The surface covered by this binder, a nanobody, lay on a bacterial DUF1364 domain-containing protein from Pseudomonadota. It combined a helical stretch, bearing both charged and nonpolar side chains, with neighbouring loops.

Target sequence: MTDLRKLARGQPCQLRLPGICNHDNETTVLAHVKAGWCGSSKPPDICGIWMCSNCHDVFDGRRYSEYSRTELDAEALRALTQQLVWYVRHGVVRW

Starting nanobody: QVQLVESGGGLVQPGRSLRLSCAASGYTIAFYYLAWYRQAPGKQRELVASIGIFGRTYYADSVKGRFTISRDNGKNTVYLQMNSLKPEDTAVYYCNVEYWDYWGQGTQVTVSS

This is the structural model for those sequences.
Amino acid sequence: MTDLRKLARGQPCQLRLPGICNHDNETTVLAHVKAGWCGSSKPPDICGIWMCSNCHDVFDGRRYSEYSRTELDAEALRALTQQLVWYVRHGVVRW
Amino acid sequence: QVQLVESGGGLVQPGRSLRLSCAASGYTIAFYYLAWYRQAPGKQRELVASIGIFGRTYYADSVKGRFTISRDNGKNTVYLQMNSLKPEDTAVYYCNVEYWDYWGQGTQVTVSS
Repeated sequence: MTDLRKLARGQPCQLRLPGICNHDNETTVLAHVKAGWCGSSKPPDICGIWMCSNCHDVFDGRRYSEYSRTELDAEALRALTQQLVWYVRHGVVRW
Repeated sequence: QVQLVESGGGLVQPGRSLRLSCAASGYTIAFYYLAWYRQAPGKQRELVASIGIFGRTYYADSVKGRFTISRDNGKNTVYLQMNSLKPEDTAVYYCNVEYWDYWGQGTQVTVSS
């Protein structure tokens, strides 16, 4: 079973928000996307995106930006789709 | 199956302009992050400009005010307008559609007297 949180270490940011992303792979973590999640715990790790520290802080609302919630959620949809394709192409997820 | 073809490079004198194009095939660019990178000899590839799905842009400090990234979804093409070119802009320019797994072959830009 692949540890998706460890896999995120050193990876490029998938969110890559123009003007926000620091492009620093050393800050990358697996950031969970909670949209549509109705459980009492965190979403499963498969519902995560590789995000640099800056993008993660903005996405989670810990850092101000001019991005609206709608823009951030659409960028997350884009990034999550790419994250899932990456997992399939690299044998992390079998389909 | 995704192919990216950069064009528009060349040899120009300092202060002139060039417009780079990147034509995509195999899928539409309408809902994708788009970027231009450049790589000078002996240096690492660096991000020059990017544009998000809502049209928000980023420019490296070295090109701000001189370069403009744009897209034409009808032609499935992304552009980089490069004005006031300097010798320091000499590099191979690459477009990137969505992620590093989709790179073009690059187009050479040489700025010299």

Nothing was measured in a lab: the structures were computed, and each effect was judged by how a model scored the interface. Numbering runs sequentially along each chain, without an antibody scheme.

At the start, the nanobody's CDR1 lay against target R16 and R78. CDR2 spanned target P18, G19 and residues between E66 and E75, while CDR3 reached P12, R16, R78, Q82 and R89. Each variant was compared with the baseline, the best design up to that point.

## Position 101

We begin in CDR3, where D to I at position 101 gave a predicted gain. The aspartate had only grazed target H90, whereas isoleucine packed against target Q82, and binder W100 picked up target W86. A nonpolar side chain may have settled more easily against this helix. This became the baseline.

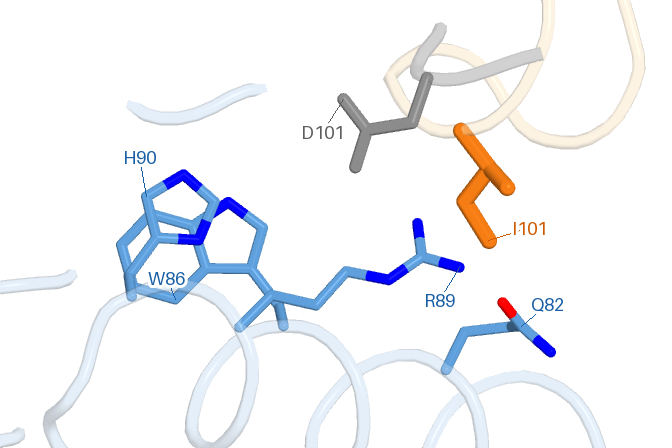
D to I at position 101 near target Q82, W86, R89 and H90, with the old side chain gray, the new one orange and target residues blue. In every panel, a dashed line is a polar contact in that particular model; the text counts only contacts that most of the models share.

## Position 58

In CDR2, Y to F at position 58 scored level with the baseline and was not kept. Both rings rested on target P18 and G19, so the tyrosine's hydroxyl seemed to add little.

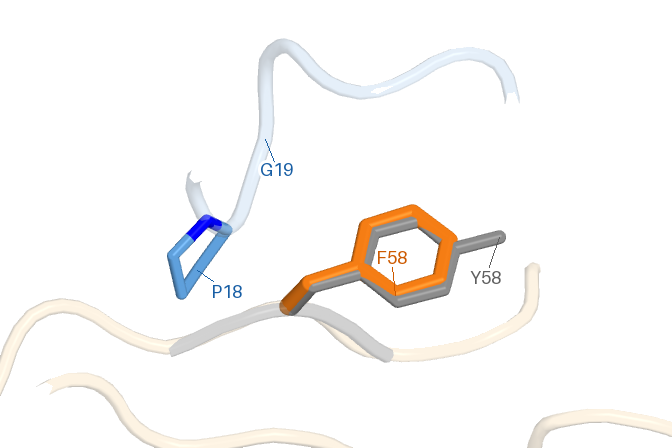
Y to F at position 58, beside target P18 and G19.

## Position 32

The variant with Y to N at position 32, in CDR1, was expected to be a stronger binder. Both side chains merely brushed target R78 and Q82, so the contacts offer no explanation. The asparagine was carried forward.

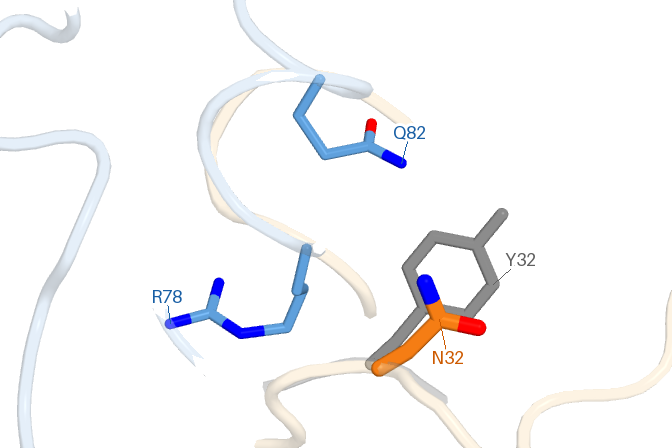
Y to N at position 32, with target R78 and Q82.

## Position 53

Back in CDR2, I to H at position 53 brought a large predicted loss. Isoleucine had fitted against target A74 and E75, but histidine kept only a faint touch on E75, and binder I101 left target Q82. The flat, polar ring probably matched this patch of helix less well than a branched hydrocarbon. The isoleucine stayed.

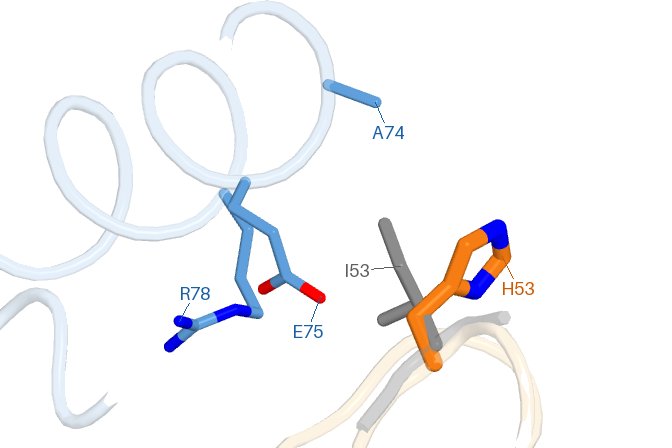
I to H at position 53, facing target A74, E75 and R78.

## Positions 52 and 100

Two swaps came together, G to S at position 52 in CDR2 and W to S at position 100 in CDR3, and the score was about unchanged. Binder S52 packed on target P18, while S100 gave up the tryptophan's packing on target P12, W50 and W86. Elsewhere, hydrogen bonds formed to target E75, Q82 and R89, but binder E98 lost its salt bridge to target R78. These changes may have cancelled, and neither swap was kept.

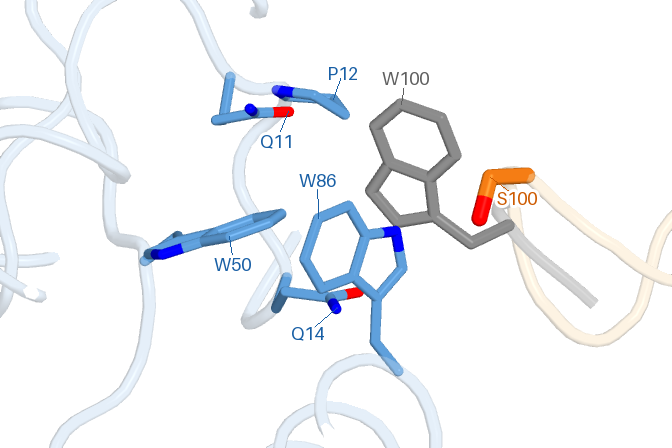
W to S at position 100, one of the two swaps, near target P12, W50 and W86.

## Position 99

With Y to L at position 99, in CDR3, the variant scored above the baseline and replaced it. Leucine covered target P12 and R16 just as tyrosine had. Hydrogen bonds appeared from binder I53's backbone to target E75 and from binder Y102 to target R89, although binder E98 let go of target R78 and binder I101 of target Q82. The benefit may have come from the loops resettling, but the same shifts had accompanied no gain in the previous variant.

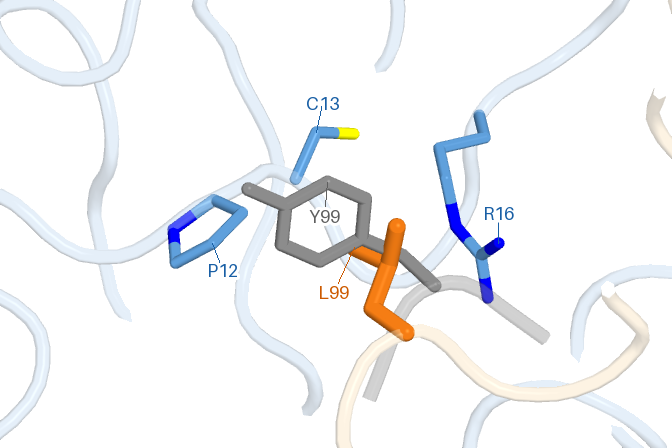
Y to L at position 99, against target P12, C13 and R16.

## Position 100

On its own, W to S at position 100 made no real difference to the score. Packing on target P12, W50 and W86 dwindled to a light touch on W86. In this arrangement the big ring apparently contributed little overall, though it remained in the baseline.

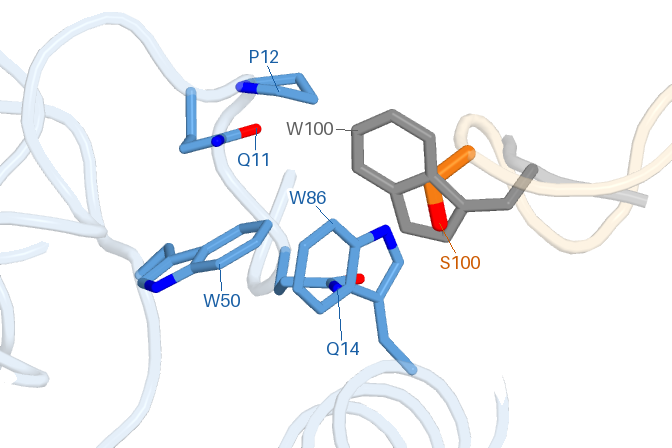
W to S at position 100, with target P12, Q14, W50 and W86.

## Positions 32 and 100

The pairing of N to W at position 32 with W to F at position 100 was far inferior by the score. Binder W32 scarcely reached target R78, while F100 retained the tryptophan's partners and added target Q14. Binder R56 gained a salt bridge to target E66, and binder Y102 lost its hydrogen bond to target R89. Bulk at 32 may have been unwelcome, but the blame could not be divided. Both were dropped.

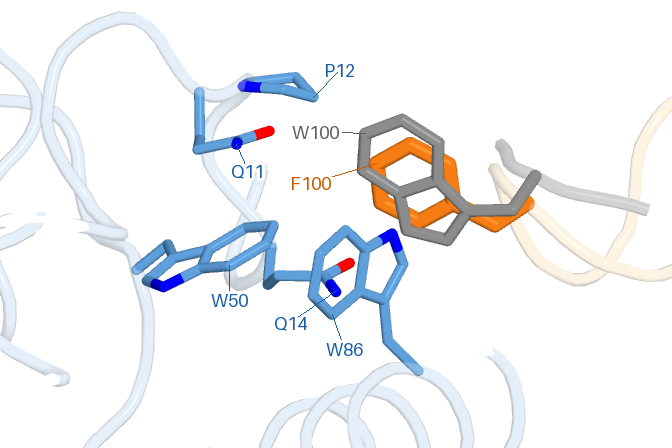
W to F at position 100, one of the two swaps, among target P12, Q14, W50 and W86.

## Position 99

L to D at position 99 was expected to give a weaker binder, and leucine stayed. Aspartate remained against target R16 without forming a salt bridge, and it lost target P12. Binder W100 also moved from target P12 and W50 to V85, R89 and H90. A short, charged side chain was probably poor cover for proline's nonpolar ring.

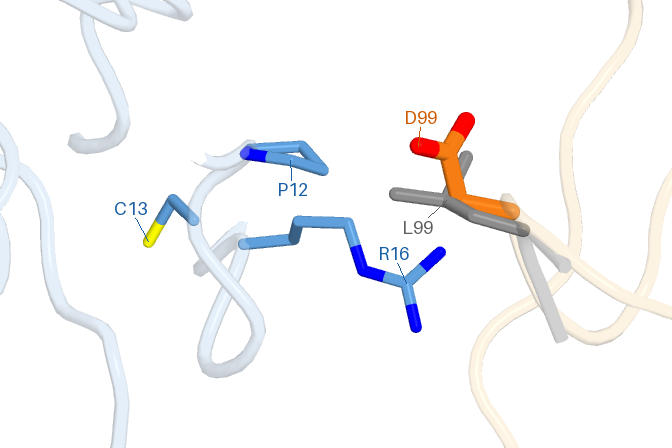
L to D at position 99, near target P12, C13 and R16.

## Position 57

T to V at position 57, in CDR2, produced neither a predicted gain nor a loss. These similarly shaped residues both skimmed target P18 and G19, so exchanging a hydroxyl for a methyl had little to act on. The baseline stood.

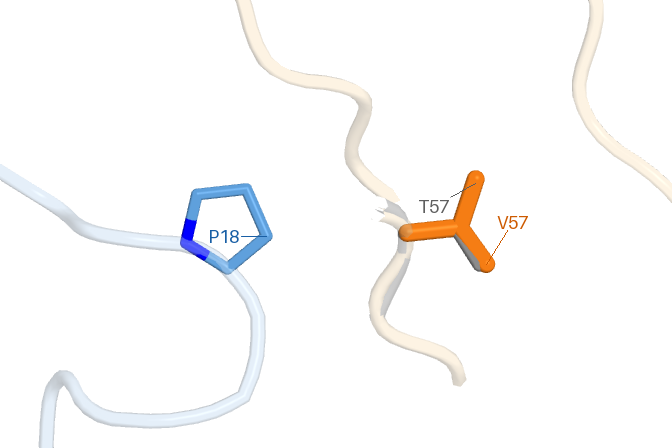
T to V at position 57, near target P18.

## Position 27

In CDR1, Y to R at position 27 scored below the baseline and was discarded. Tyrosine had lightly touched target Q82, and arginine found no lasting partner. Binder E98 regained target R78, but binder Y33, I53 and I101 lost contacts with target P18, E75 and R89, respectively. The tyrosine may have helped indirectly by supporting the shape of its loop.

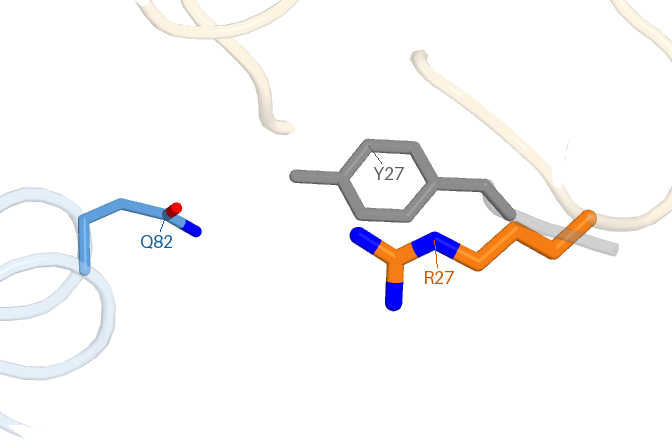
Y to R at position 27, with target Q82.

## Positions 58 and 100

Combining Y to G at position 58 with W to T at position 100 left the score roughly where it was. The smaller residues gave up packing on target P18 and on target P12, W50 and W86, respectively, while binder R56 gained a salt bridge to target E66. Neither ring seemed essential here, unless that bridge compensated. The pair was not adopted.

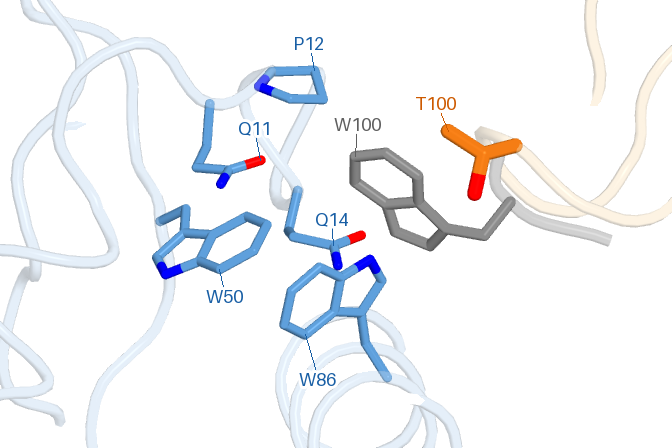
W to T at position 100, one of the two swaps, near target P12, W50 and W86.

## Positions 54 and 98

F to T at position 54 in CDR2, together with E to D at position 98 in CDR3, gave a predicted loss. Threonine hydrogen-bonded to target E71 but lacked the ring's contact with target A74. Aspartate, one carbon shorter than glutamate, hardly reached target Q82. Either loss of packing could have mattered, and both swaps were set aside.

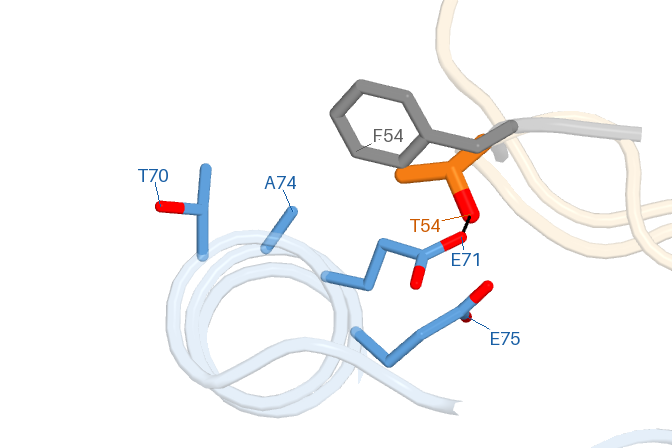
F to T at position 54, one of the two swaps, beside target E71, A74 and E75.

## Position 31

The variant with F to L at position 31, in CDR1, scored on a par with the baseline. Each side chain made only glancing contact with target R78, which may explain the tolerance. Phenylalanine remained.

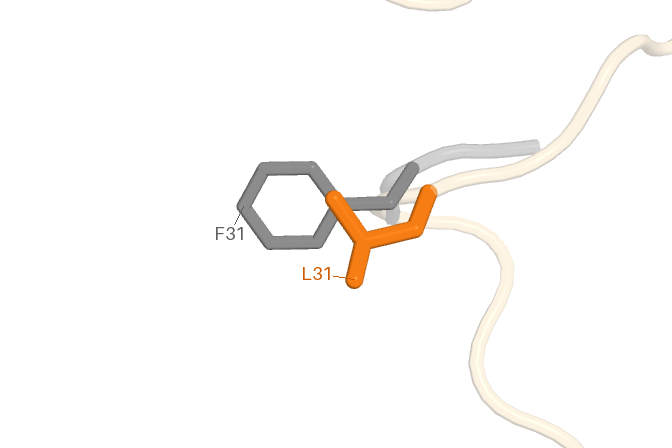
F to L at position 31, with no target residue close enough to be drawn.

## Positions 54 and 101

F to N at position 54 plus I to L at position 101 was superior by the score. Asparagine gave up target A74 but hydrogen-bonded to the backbone of target E71, while leucine sat only loosely by target Q82 and R89.

Binder E98 now formed salt bridges to target R16 and R78, plus a backbone hydrogen bond to R16. Binder Y33 left target P18, and binder W100 left target P12 and W50, lying instead along the helix. The richer polar network plausibly helped, though neither swap could be credited alone. Both entered the baseline.

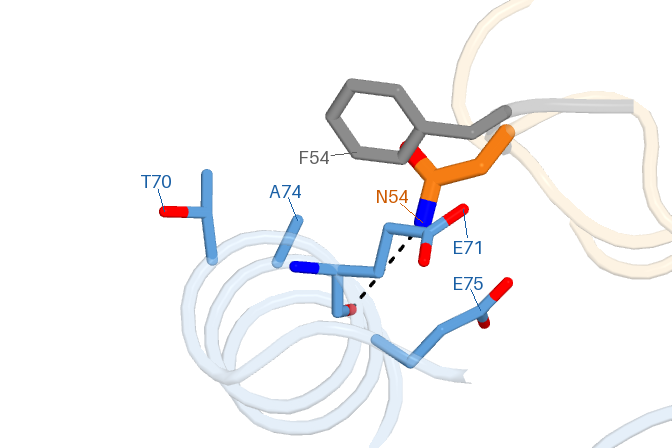
F to N at position 54, one of the two swaps, beside target T70, E71, A74 and E75.

## Position 98

E to Y at position 98 was expected to make a much weaker binder. Glutamate had bridged target R16 and R78, whereas tyrosine only packed on target Q82. Binder W100 also lost its hydrogen bond to Q82, although binder N32 gained one. A bulky neutral ring presumably could not replace a negative charge between two arginines, and glutamate stayed.

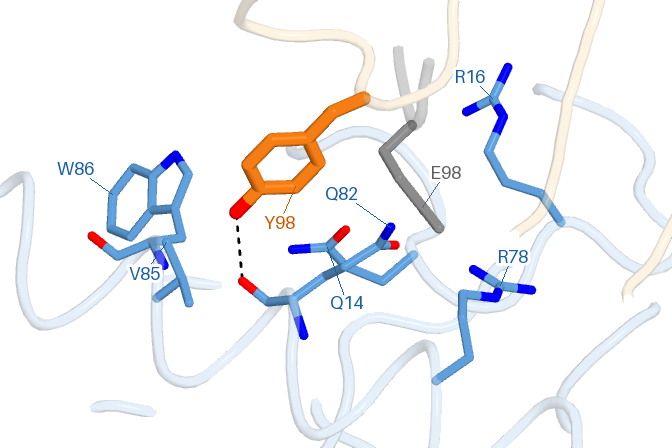
E to Y at position 98, among target R16, R78 and Q82.

## Position 99

L to F at position 99 scored about the same as the baseline and was not retained. The ring covered target P12 and R16 as leucine had. Binder E98 lost its bonds to R16, but binder framework residue Y37 gained a hydrogen bond to it, perhaps offsetting the cost.

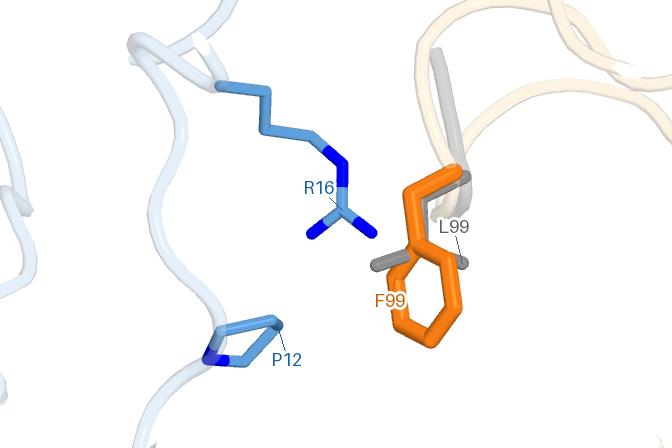
L to F at position 99, against target P12 and R16.

## Position 100

W to F at position 100, this time alone, scored far below the baseline and was rejected. Tryptophan had hydrogen-bonded to target Q82 and packed on V85, W86, R89 and H90. Phenylalanine, which lacks the ring NH, settled against target P12, W50 and W86, and binder E98 lost both salt bridges.

The tryptophan may have been holding CDR3 in its new arrangement. Serine and threonine had been tolerated only before that rearrangement, so this position's importance seemed to depend on its surroundings.

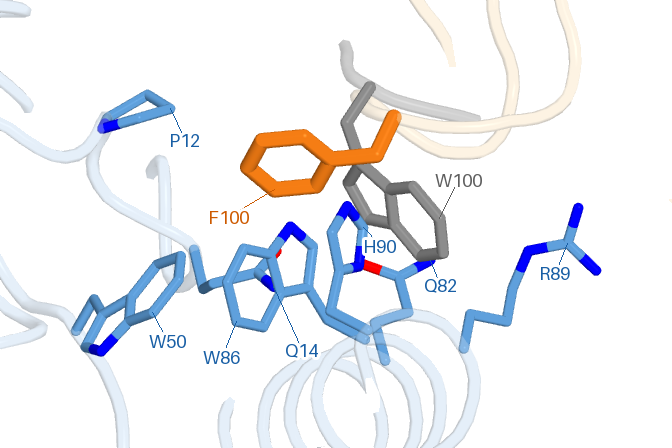
W to F at position 100, with target P12, W50, Q82, W86, R89 and H90.

## Position 33

In CDR1, Y to R at position 33 led to a large predicted loss. Tyrosine had packed on target R16 and R78. Arginine made a salt bridge to target E75 and a hydrogen bond to R16's backbone, but put its positive charge close to R78. The nanobody shifted, binder I53 lost its hold on target A74 and E75's hydrogen bond, and binder framework residue L47 left target H23. Repulsion and lost packing probably outweighed the new bonds, so tyrosine stayed.

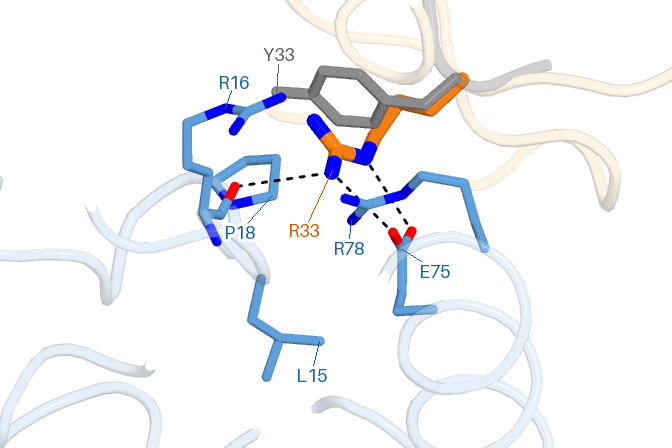
Y to R at position 33 near target R16, P18, E75 and R78, with the old binder laid onto the new pose.

## What the predictions favored

The best design carried Y to N at position 32, F to N at position 54, Y to L at position 99 and D to L at position 101. It scored far above the start, and its interface was predicted with confidence.

Final nanobody: QVQLVESGGGLVQPGRSLRLSCAASGYTIAFNYLAWYRQAPGKQRELVASIGINGRTYYADSVKGRFTISRDNGKNTVYLQMNSLKPEDTAVYYCNVELWLYWGQGTQVTVSS

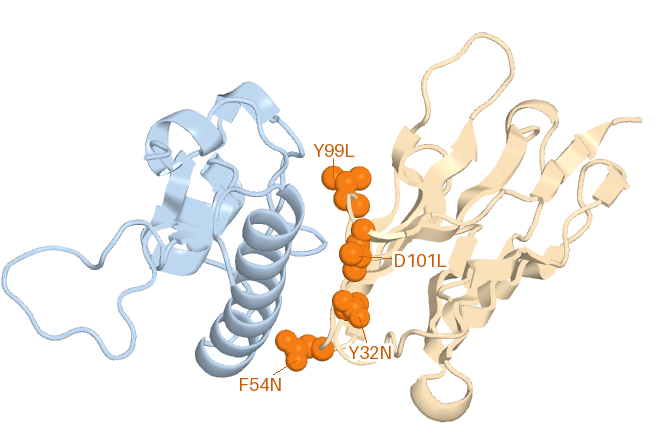
The whole final complex, with the target pale blue, the binder pale orange and the side chains that differ from the start as orange spheres.

At the centre, the predictions favored glutamate at binder position 98 between target R16 and R78, with neutral, aromatic Y33 packed against the same arginines. They favored branched, nonpolar I53 on target A74 and E75, and leucine or phenylalanine at 99 over target P12. In the final arrangement, they called for tryptophan at 100, bonded to target Q82 and lying along V85 to H90.

Asparagine suited binder position 32 for unclear reasons, and asparagine at 54 and leucine at 101 were favored as a pair. Binder R56 and L47 also contacted the target but were never varied, while 31, 57 and 58 tolerated the swaps tried.

The changes to avoid, by these predictions, were arginine at 33 or 27, histidine at 53, tyrosine at 98, aspartate at 99 and phenylalanine at 100.